# Fitting a minibinder to a histidine-bearing loop of 8-oxo-dGTP diphosphatase

A histidine, able both to stack against rings and to form hydrogen bonds, sits amid valines, glycines and charged residues at this site on a Micromonosporaceae 8-oxo-dGTP diphosphatase. The binder is a helical miniprotein of 90 residues. Every structure and outcome here is a prediction, and none is a measurement.

Target sequence: MHVVVTGALVENGAVLLVHRRPTRRAYPDLWDLPGGHVEAGESELQALAREMREELGVHIVAESSSRLGDWHAGSGEDAVHVGVWQIGDWVGSPTNRAPDEHDDIAWVGISELSGLPLVHDDMAALVRSLREPDRLPRRDEARTAASPSGPEVHRCSPLRS

Starting binder: MKKKKKLAKKILKKLKKLMKKLEKDNPGEVSKIQAIMKDFVKDYMRGGGKAAKKKARKKVKASSKRLRPRQIAMLEFMFYEFEDLERRQR

Predicted starting complex, target first:
Amino acid sequence: MHVVVTGALVENGAVLLVHRRPTRRAYPDLWDLPGGHVEAGESELQALAREMREELGVHIVAESSSRLGDWHAGSGEDAVHVGVWQIGDWVGSPTNRAPDEHDDIAWVGISELSGLPLVHDDMAALVRSLREPDRLPRRDEARTAASPSGPEVHRCSPLRS
Amino acid sequence: MKKKKKLAKKILKKLKKLMKKLEKDNPGEVSKIQAIMKDFVKDYMRGGGKAAKKKARKKVKASSKRLRPRQIAMLEFMFYEFEDLERRQR
């Protein structure tokens, strides 16, 4: 059995996804949340922080992170348990620091998730639940609508051209 | 010694830029981070090598107990950037 943690970084109604390389053994060519295996001696939160740092170069604020739920796949020795965490705050700007595993990262509108080939339907359902927290705290930060143009880099992977 | 001195100067320049960005994004939160990083770099430049680095990392871990959660993340960010720069010089 494999224990995995994944993290949802949410900003401006969008979530950061990674695209798994077509050469991956598991879930090839699908969009996923960034994350990875929990190592011996780690808690889920410790693994989450390490994976966000290793894969994206971001340093999460641990107390801003909360577990949304999980999903399971496979059977027997190949069974996987995937914890899904909301990450409320972090330092740094995401970049693809694990190009051997992912060939793209992108900010994807939560309302647009249904149009993407995702690793699991339950991941999408959990991420959609993030709109409630975003709706409540964002009222105090109405100024977030000020800069939509030239925004963040949604498609960071020009190598395919 | 000359290679280490050049590395330290390069690292200090990049850390200064990062600290300036952190201050912009986190007004009023950065002074403790700046102090910790200044002490870390000072110990590193004094030339203790592995022992100085180990001692400085112990200080970073101890100091994190007094920081607010976002300040801990800022400190981890700065230390990670230092280690990444050091690794690239090997």
């Amino acid at each position: 059995m494999h224990v995995v943690v994944t993290g949802a970084l949410v900003e401006n109604g969008a979530v950061l996804l990674v695209h798994r390389r077509p050469t991956r053994r598991a879930y090839p060519d699908l969009w996923d949340l960034p994350g990875g295996h929990v190592e011996a001696g780690e808690s889920e939160l410790q693994a989450l922080a390490r994976e966000m740092r290793e894969e994206l170069g971001v340093h999460i604020v641990a107390e801003s992170s909360s577990r949304l739920g999980d999903w399971h796949a496979g059977s027997g020795e190949d069974a996987v348990h995937v914890g899904v965490w909301q990450i409320g705050d972090w330092v740094g700007s995401p970049t693809n620091r694990a190009p051997d595993e992912h060939d793209d990262i992108a900010w994807v509108g939560i309302s647009e998730l249904s149009g993407l080939p995702l690793v699991h339907d339950d991941m999408a359902a959990l991420v959609r639940s993030l709109r409630e927290p975003d709706r409540l705290p964002r009222r105090d930060e109405a100024r977030t609508a000020a800069s939509p143009s030239g925004p963040e880099v949604h498609r960071c992977s020009p190598l395919r051209s | 010694m000359k290679k280490k001195k050049k590395l330290a100067k390069k690292i200090l320049k990049k850390l200064k830029k990062l600290m300036k960005k952190l201050e912009k994004d986190n007004p009023g939160e950065v002074s403790k981070i700046q102090a910790i990083m200044k002490d870390f770099v000072k110990d590193y430049m004094r030339g203790g090598g592995k022992a100085a680095k180990k001692k400085a990392r112990k200080k970073v871990k101890a100091s994190s107990k007094r920081l607010r959660p976002r300040q801990i993340a800022m400190l981890e960010f700065m230390f990670y950037e230092f280690e990444d720069l050091e690794r690239r010089q090997r």

The histidine is the target's His59. Initially, helix 4 of the binder makes the contacts: Ala73, Glu76, Phe77 and Tyr80 surround His59, while Arg70, Ala73, Met74 and Phe77 cover the target's Val91. Binder Pro69 rests on target Glu63, and salt bridges join binder Arg70 and Glu81 to target Asp89 and Arg97, respectively.

## The face of helix 4

The first candidate, p.Arg70Gly/p.Glu76Lys/p.Tyr80Glu, underperforms the start by a wide margin in silico. It removes the bridge to target Asp89, reverses a charge beside His59 and loses the ring lying against Arg53 and His59. No reliable pose emerges, and the swaps cannot be judged separately.

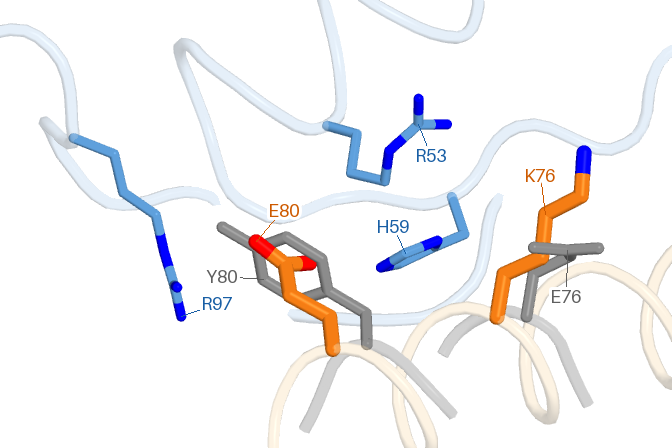
Swaps p.Tyr80Glu/p.Glu76Lys near target Arg53, His59 and Arg97, with old side chains gray, new ones orange and target residues blue. Here and below, any dashes link polar atoms that lie close in one sampled model; some don't hold up in repeat predictions, and the text doesn't count them.

With p.Glu76Met/p.Glu81Asn, predicted affinity is far lower. Binder Glu76 touches target His59 and Glu81 pairs with Arg97; removing both acids may weaken that stretch, but the variant has no dependable pose to inspect.

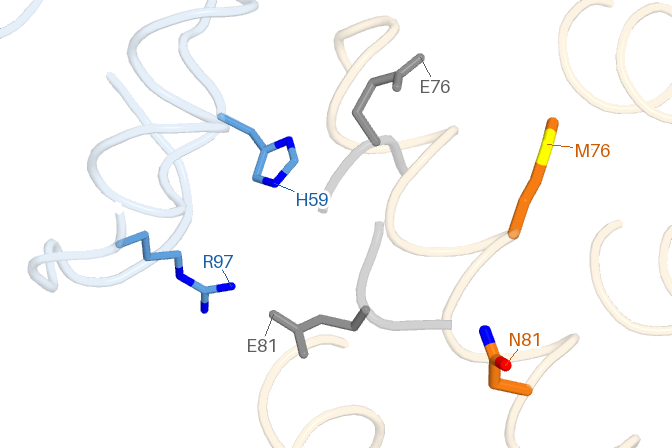
Swaps p.Glu81Asn/p.Glu76Met near target His59 and Arg97.

## Around the target's Val91

The swap p.Asn26Phe is predicted to improve binding and is carried forward. The binder's loop asparagine has no lasting contact, whereas phenylalanine packs against target Val91, plausibly burying more nonpolar surface. The pose shifts, costing binder Arg70 its hydrogen bond to the target's Trp90 backbone and loosening binder Glu76 from His59.

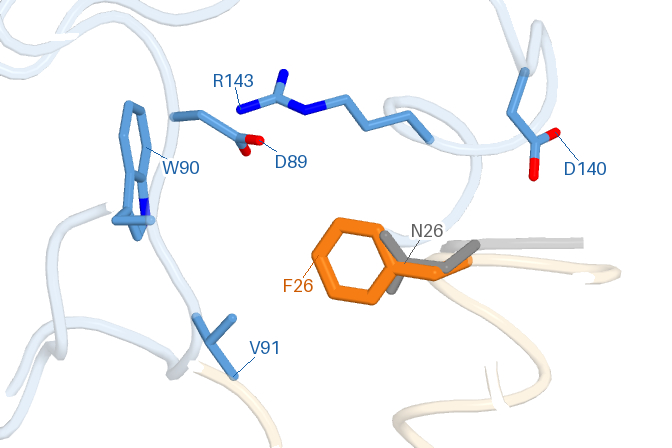
Swap p.Asn26Phe with target Asp89, Trp90, Val91, Asp140 and Arg143.

Next, p.Ala73Gly/p.Glu76Asp is predicted to impair binding severely. Binder Ala73 loses the methyl that meets target Val91, and the acid grazing His59 shortens. Both replacements are poorer helix formers, which may explain why the complex becomes uncertain.

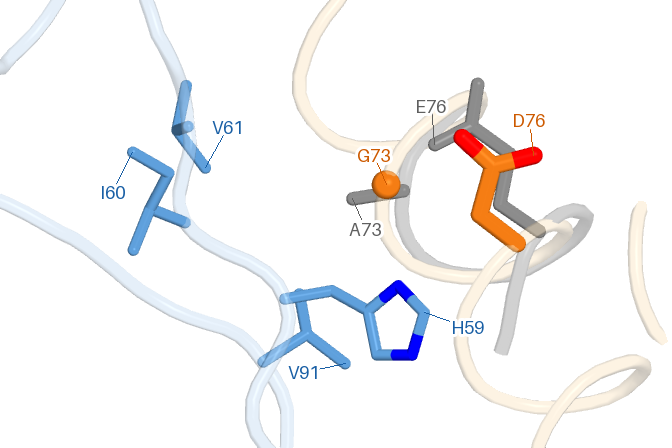
Swaps p.Ala73Gly/p.Glu76Asp near target His59, Ile60, Val61 and Val91.

For p.Lys21Ser/p.Asp25Leu/p.Tyr80Thr, predicted affinity falls sharply. Binder Lys21 and Asp25 only brush target Ser93 and Arg143, while Tyr80 lies against His59. Losing that ring is the likeliest cause, though it is not isolated and no pose can be trusted.

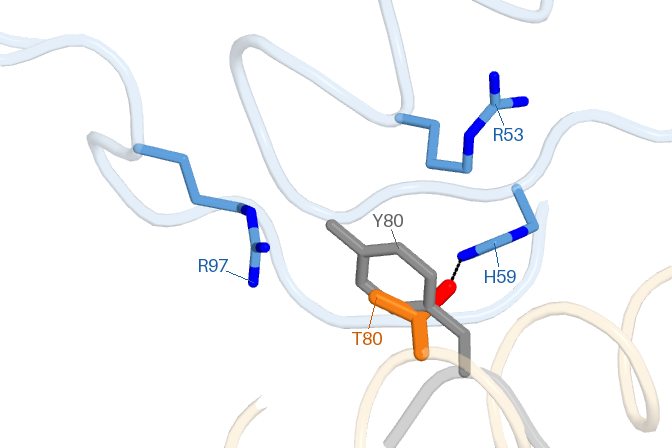
Swap p.Tyr80Thr near target Arg53, His59 and Arg97.

The pair p.Arg70Leu/p.Ala73Gly greatly underperforms the best design so far in silico. Leucine cannot form a salt bridge with target Asp89, and glycine has no side chain to offer Val91. The binder finds no convincing placement.

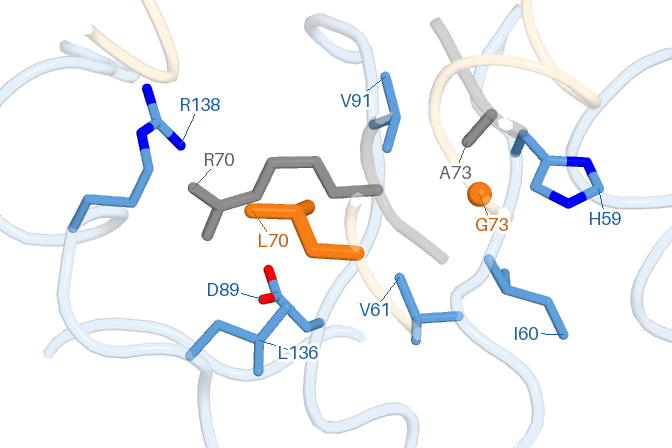
Swaps p.Arg70Leu/p.Ala73Gly near target Val61, Asp89 and Val91.

## Along helix 4 and its neighboring loops

With p.Met78Leu, predicted affinity is essentially unchanged, and methionine stays. Neither side chain at this binder position engages the target consistently, which fits a neutral exchange of hydrophobic residues.

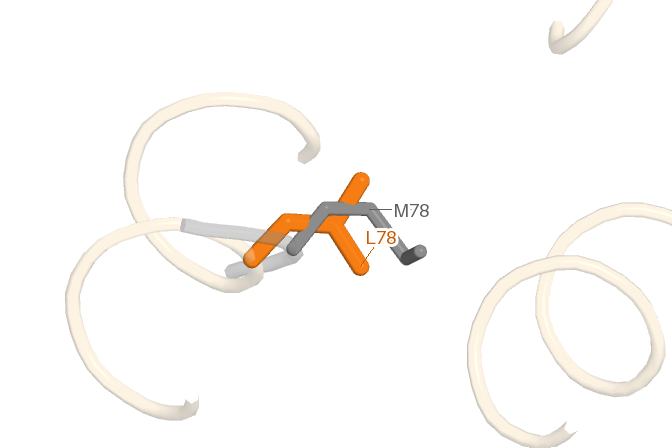
Swap p.Met78Leu, with no target residue close enough to draw.

The swap p.Arg70Lys is predicted to impair binding drastically. The positive charge survives, yet the pose bridging binder Arg70 to target Asp89 gives way to an unreliable one. Charge alone seems insufficient: arginine's reach and flat guanidinium, which can engage both carboxylate oxygens, probably matter.

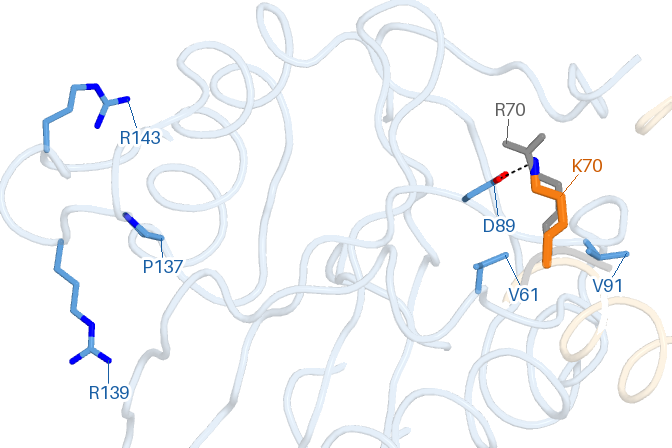
Swap p.Arg70Lys near target Val61, Asp89 and Val91.

The candidate p.Leu22Met/p.Gly47Leu/p.Arg68Thr/p.Phe77His outperforms in silico and becomes the best design so far. Binder His77 keeps phenylalanine's packing on target His59, Val91 and Gly92 and adds a hydrogen bond to His59. Binder Tyr80 now meets target Gly57 and Arg97, hydrogen-bonding to the latter, while Glu81 loses its bridge to that arginine. Binder position 22 still skims Val91, and 47 and 68 have no stable contacts. His77 is an attractive explanation, but the swaps arrive together.

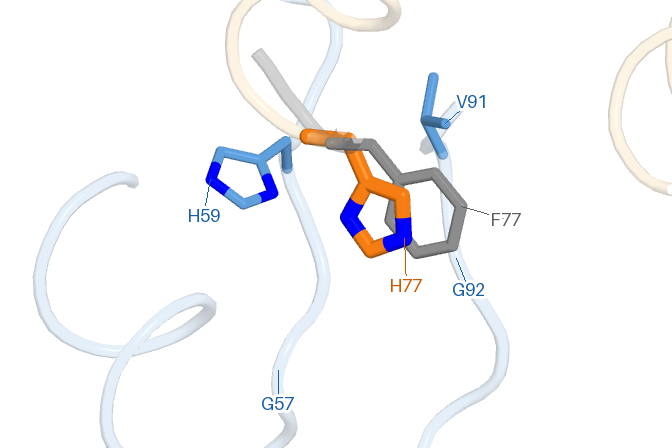
Swap p.Phe77His with target Gly57, His59, Val91 and Gly92.

Predicted affinity is much lower with p.Glu29Tyr. Neither residue at this binder loop position holds on to the target, but the pose moves and binder Phe26 leaves Val91. That loss may outweigh the new contacts, a backbone hydrogen bond from binder Glu76 to His59 and packing of Tyr80 on target Arg53.

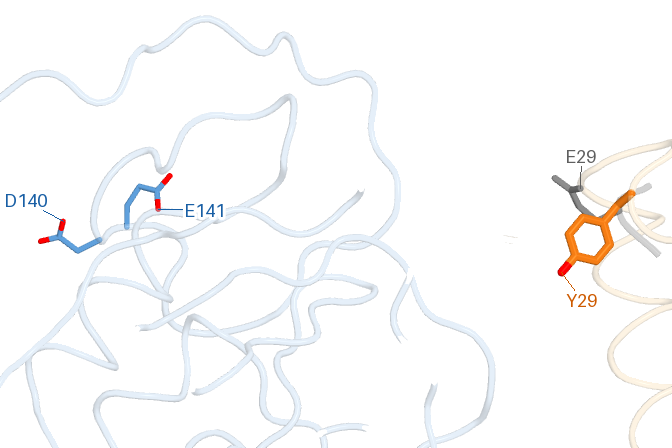
Swap p.Glu29Tyr near target Asp140 and Glu141.

The set p.Phe26Asn/p.Gly28Tyr/p.Glu29Pro/p.Pro69Ala underperforms heavily in silico. It takes the binder's loop ring off target Val91 and its proline off Glu63, and changes noncontacting positions 28 and 29, where glycine and proline affect backbone freedom. With no credible pose, the cause remains open.

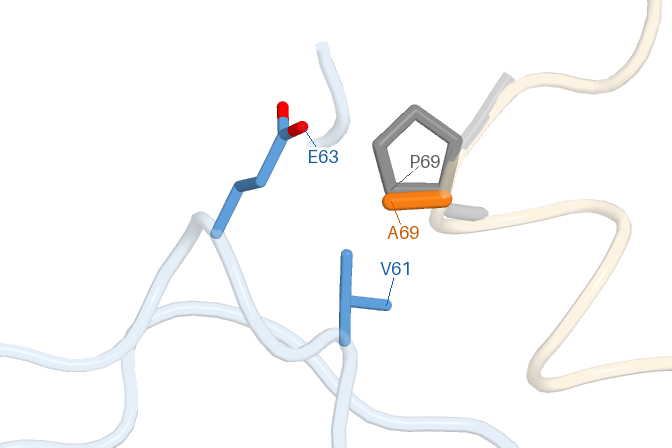
Swap p.Pro69Ala near target Val61 and Glu63.

## The helices behind the contact face

The combination p.Ser31Pro/p.Val41Thr/p.Met45Leu is predicted to improve binding, and all of it is kept. These binder helix 2 positions make no steady target contact before or after. The only addition brings binder Arg88 near target Arg97, a pairing of like charges, so the contacts do not explain the gain.

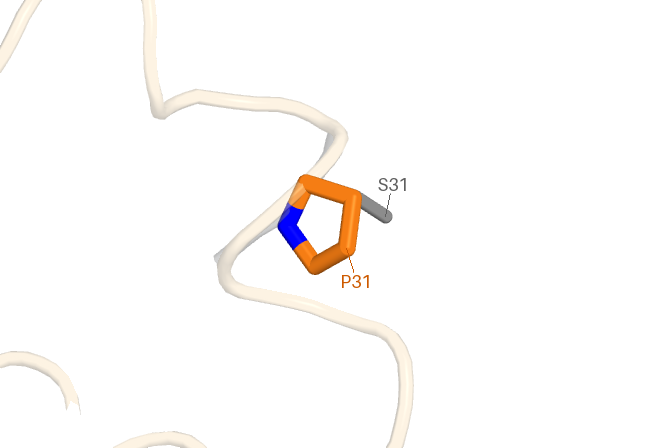
Swap p.Ser31Pro, with no target residue within drawing range.

Predicted affinity is higher with p.Ala8Lys/p.Lys38Glu, which is also carried forward. These positions, in binder helices 1 and 2, lack persistent target contacts in either form. An effect on the binder's fold or charge distribution is possible but unproven.

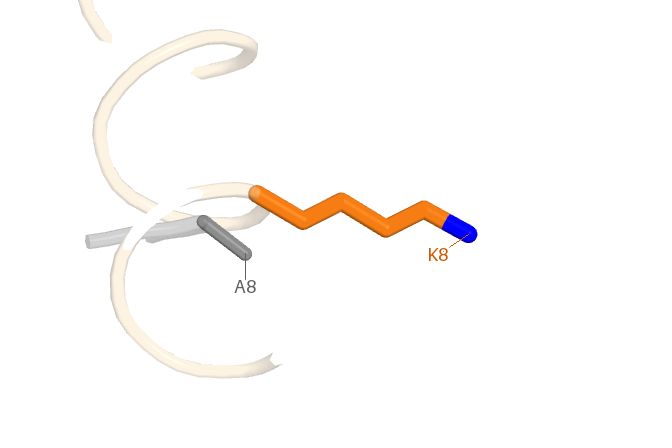
Swap p.Ala8Lys, with no target residue near enough to show.

For p.Lys53Met/p.Leu75Val, predicted affinity drops steeply. Neither binder position has a regular partner on the target, and binder Arg87 and Arg88 actually lose their proximity to target Arg97. The contacts offer no explanation; perhaps beta-branched valine suits helix 4 less well than leucine.

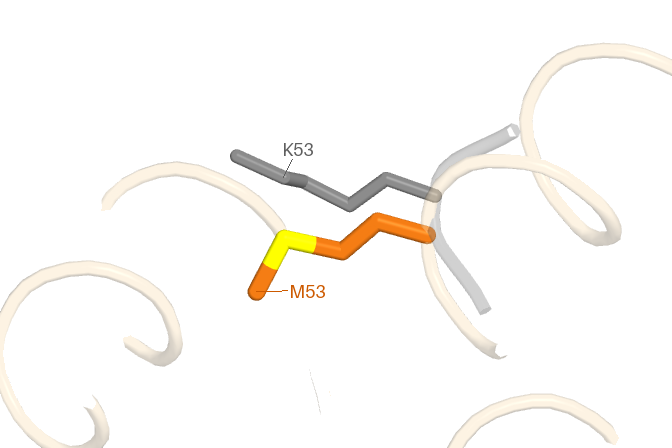
Swap p.Lys53Met, with no target residue close enough to appear.

## The two ends of helix 4

The candidate p.Pro69Arg/p.Arg70His/p.Ala73Pro/p.Arg87Leu is predicted to impair binding greatly. Contacts nonetheless form: binder Arg69 packs on target Val61, Glu63 and Leu136, Pro73 presses on His59, Val61 and Val91, and Leu87 leaves Arg97 alone. But binder His70, though touching Val61, offers Asp89 a hydrogen bond in place of a salt bridge, and proline within a helix breaks backbone hydrogen bonding. Either could outweigh the extra packing.

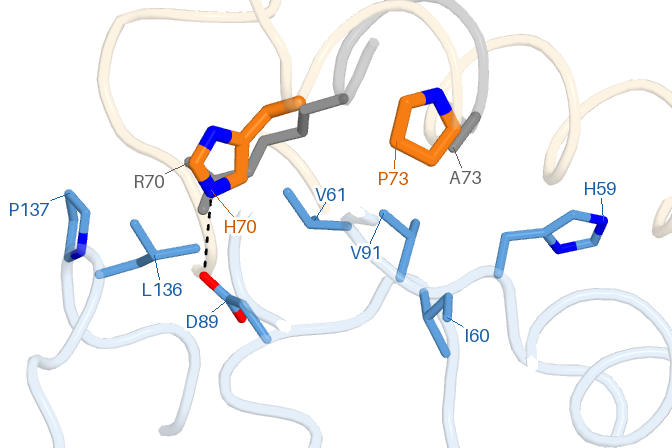
Swaps p.Arg70His/p.Ala73Pro with target His59, Val61, Asp89 and Val91.

The swap p.Tyr80Gln underperforms the best design so far in silico. Glutamine still packs on target Gly57 and His59 and hydrogen-bonds to the Gly57 backbone, but loses tyrosine's packing and hydrogen bond with Arg97. Although the shifted pose settles binder Ala73 against His59 and Val91, the longer aromatic side chain appears to span this surface better.

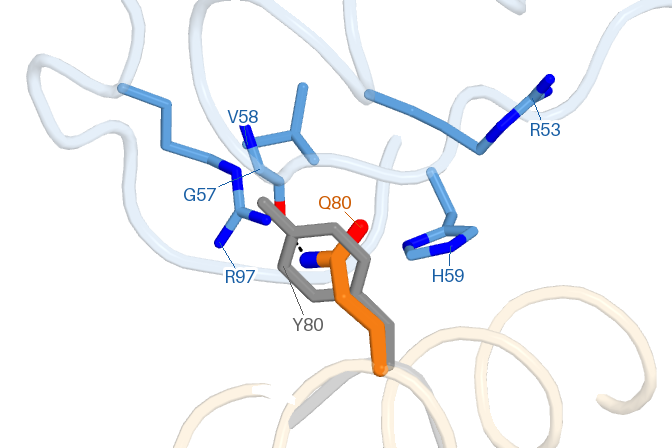
Swap p.Tyr80Gln with target Arg53, Gly57, His59 and Arg97.

## The complex as a whole

The overall best is the design completed by p.Ala8Lys/p.Lys38Glu, which also carries p.Asn26Phe, p.Leu22Met/p.Gly47Leu/p.Arg68Thr/p.Phe77His and p.Ser31Pro/p.Val41Thr/p.Met45Leu. It far outperforms the start in silico, with a confidently modelled interface.

Final binder: MKKKKKLKKKILKKLKKLMKKMEKDFPGEVPKIQAIMEDFTKDYLRLGGKAAKKKARKKVKASSKRLTPRQIAMLEHMFYEFEDLERRQR

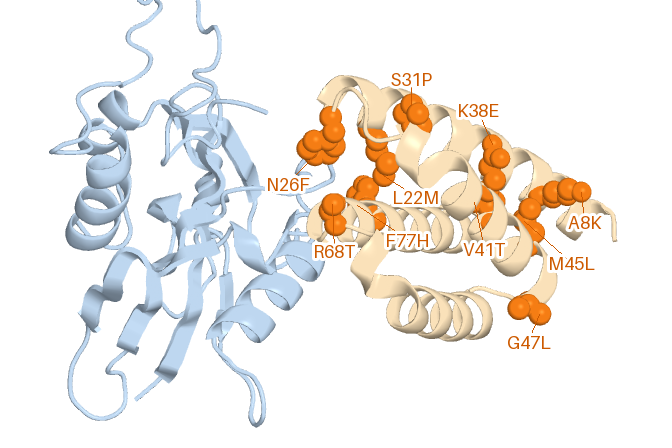
The final complex, with target pale blue, binder pale orange and side chains that differ from the start as orange spheres.

The predictions favor nonpolar cover for the target's Val91, from binder Phe26 and Met74, and rings against its His59: a hydrogen-bonding histidine at binder position 77, though never tested alone, and a tyrosine at 80 that also reaches Arg97. They favor arginine specifically at binder position 70, opposite target Asp89. Binder Pro69 on Glu63, Glu76 on His59 and Asp84 bridging to Arg97 complete the interface, without individual tests; binder Arg87 and Arg88 remain near that target arginine despite their like charge.

The predictions argue against replacing binder Arg70, even with lysine, removing the ring at 80, or making loop changes that dislodge Phe26. Glycine or proline at binder position 73 and replacements for Glu76 also look risky, though those appear only alongside other swaps.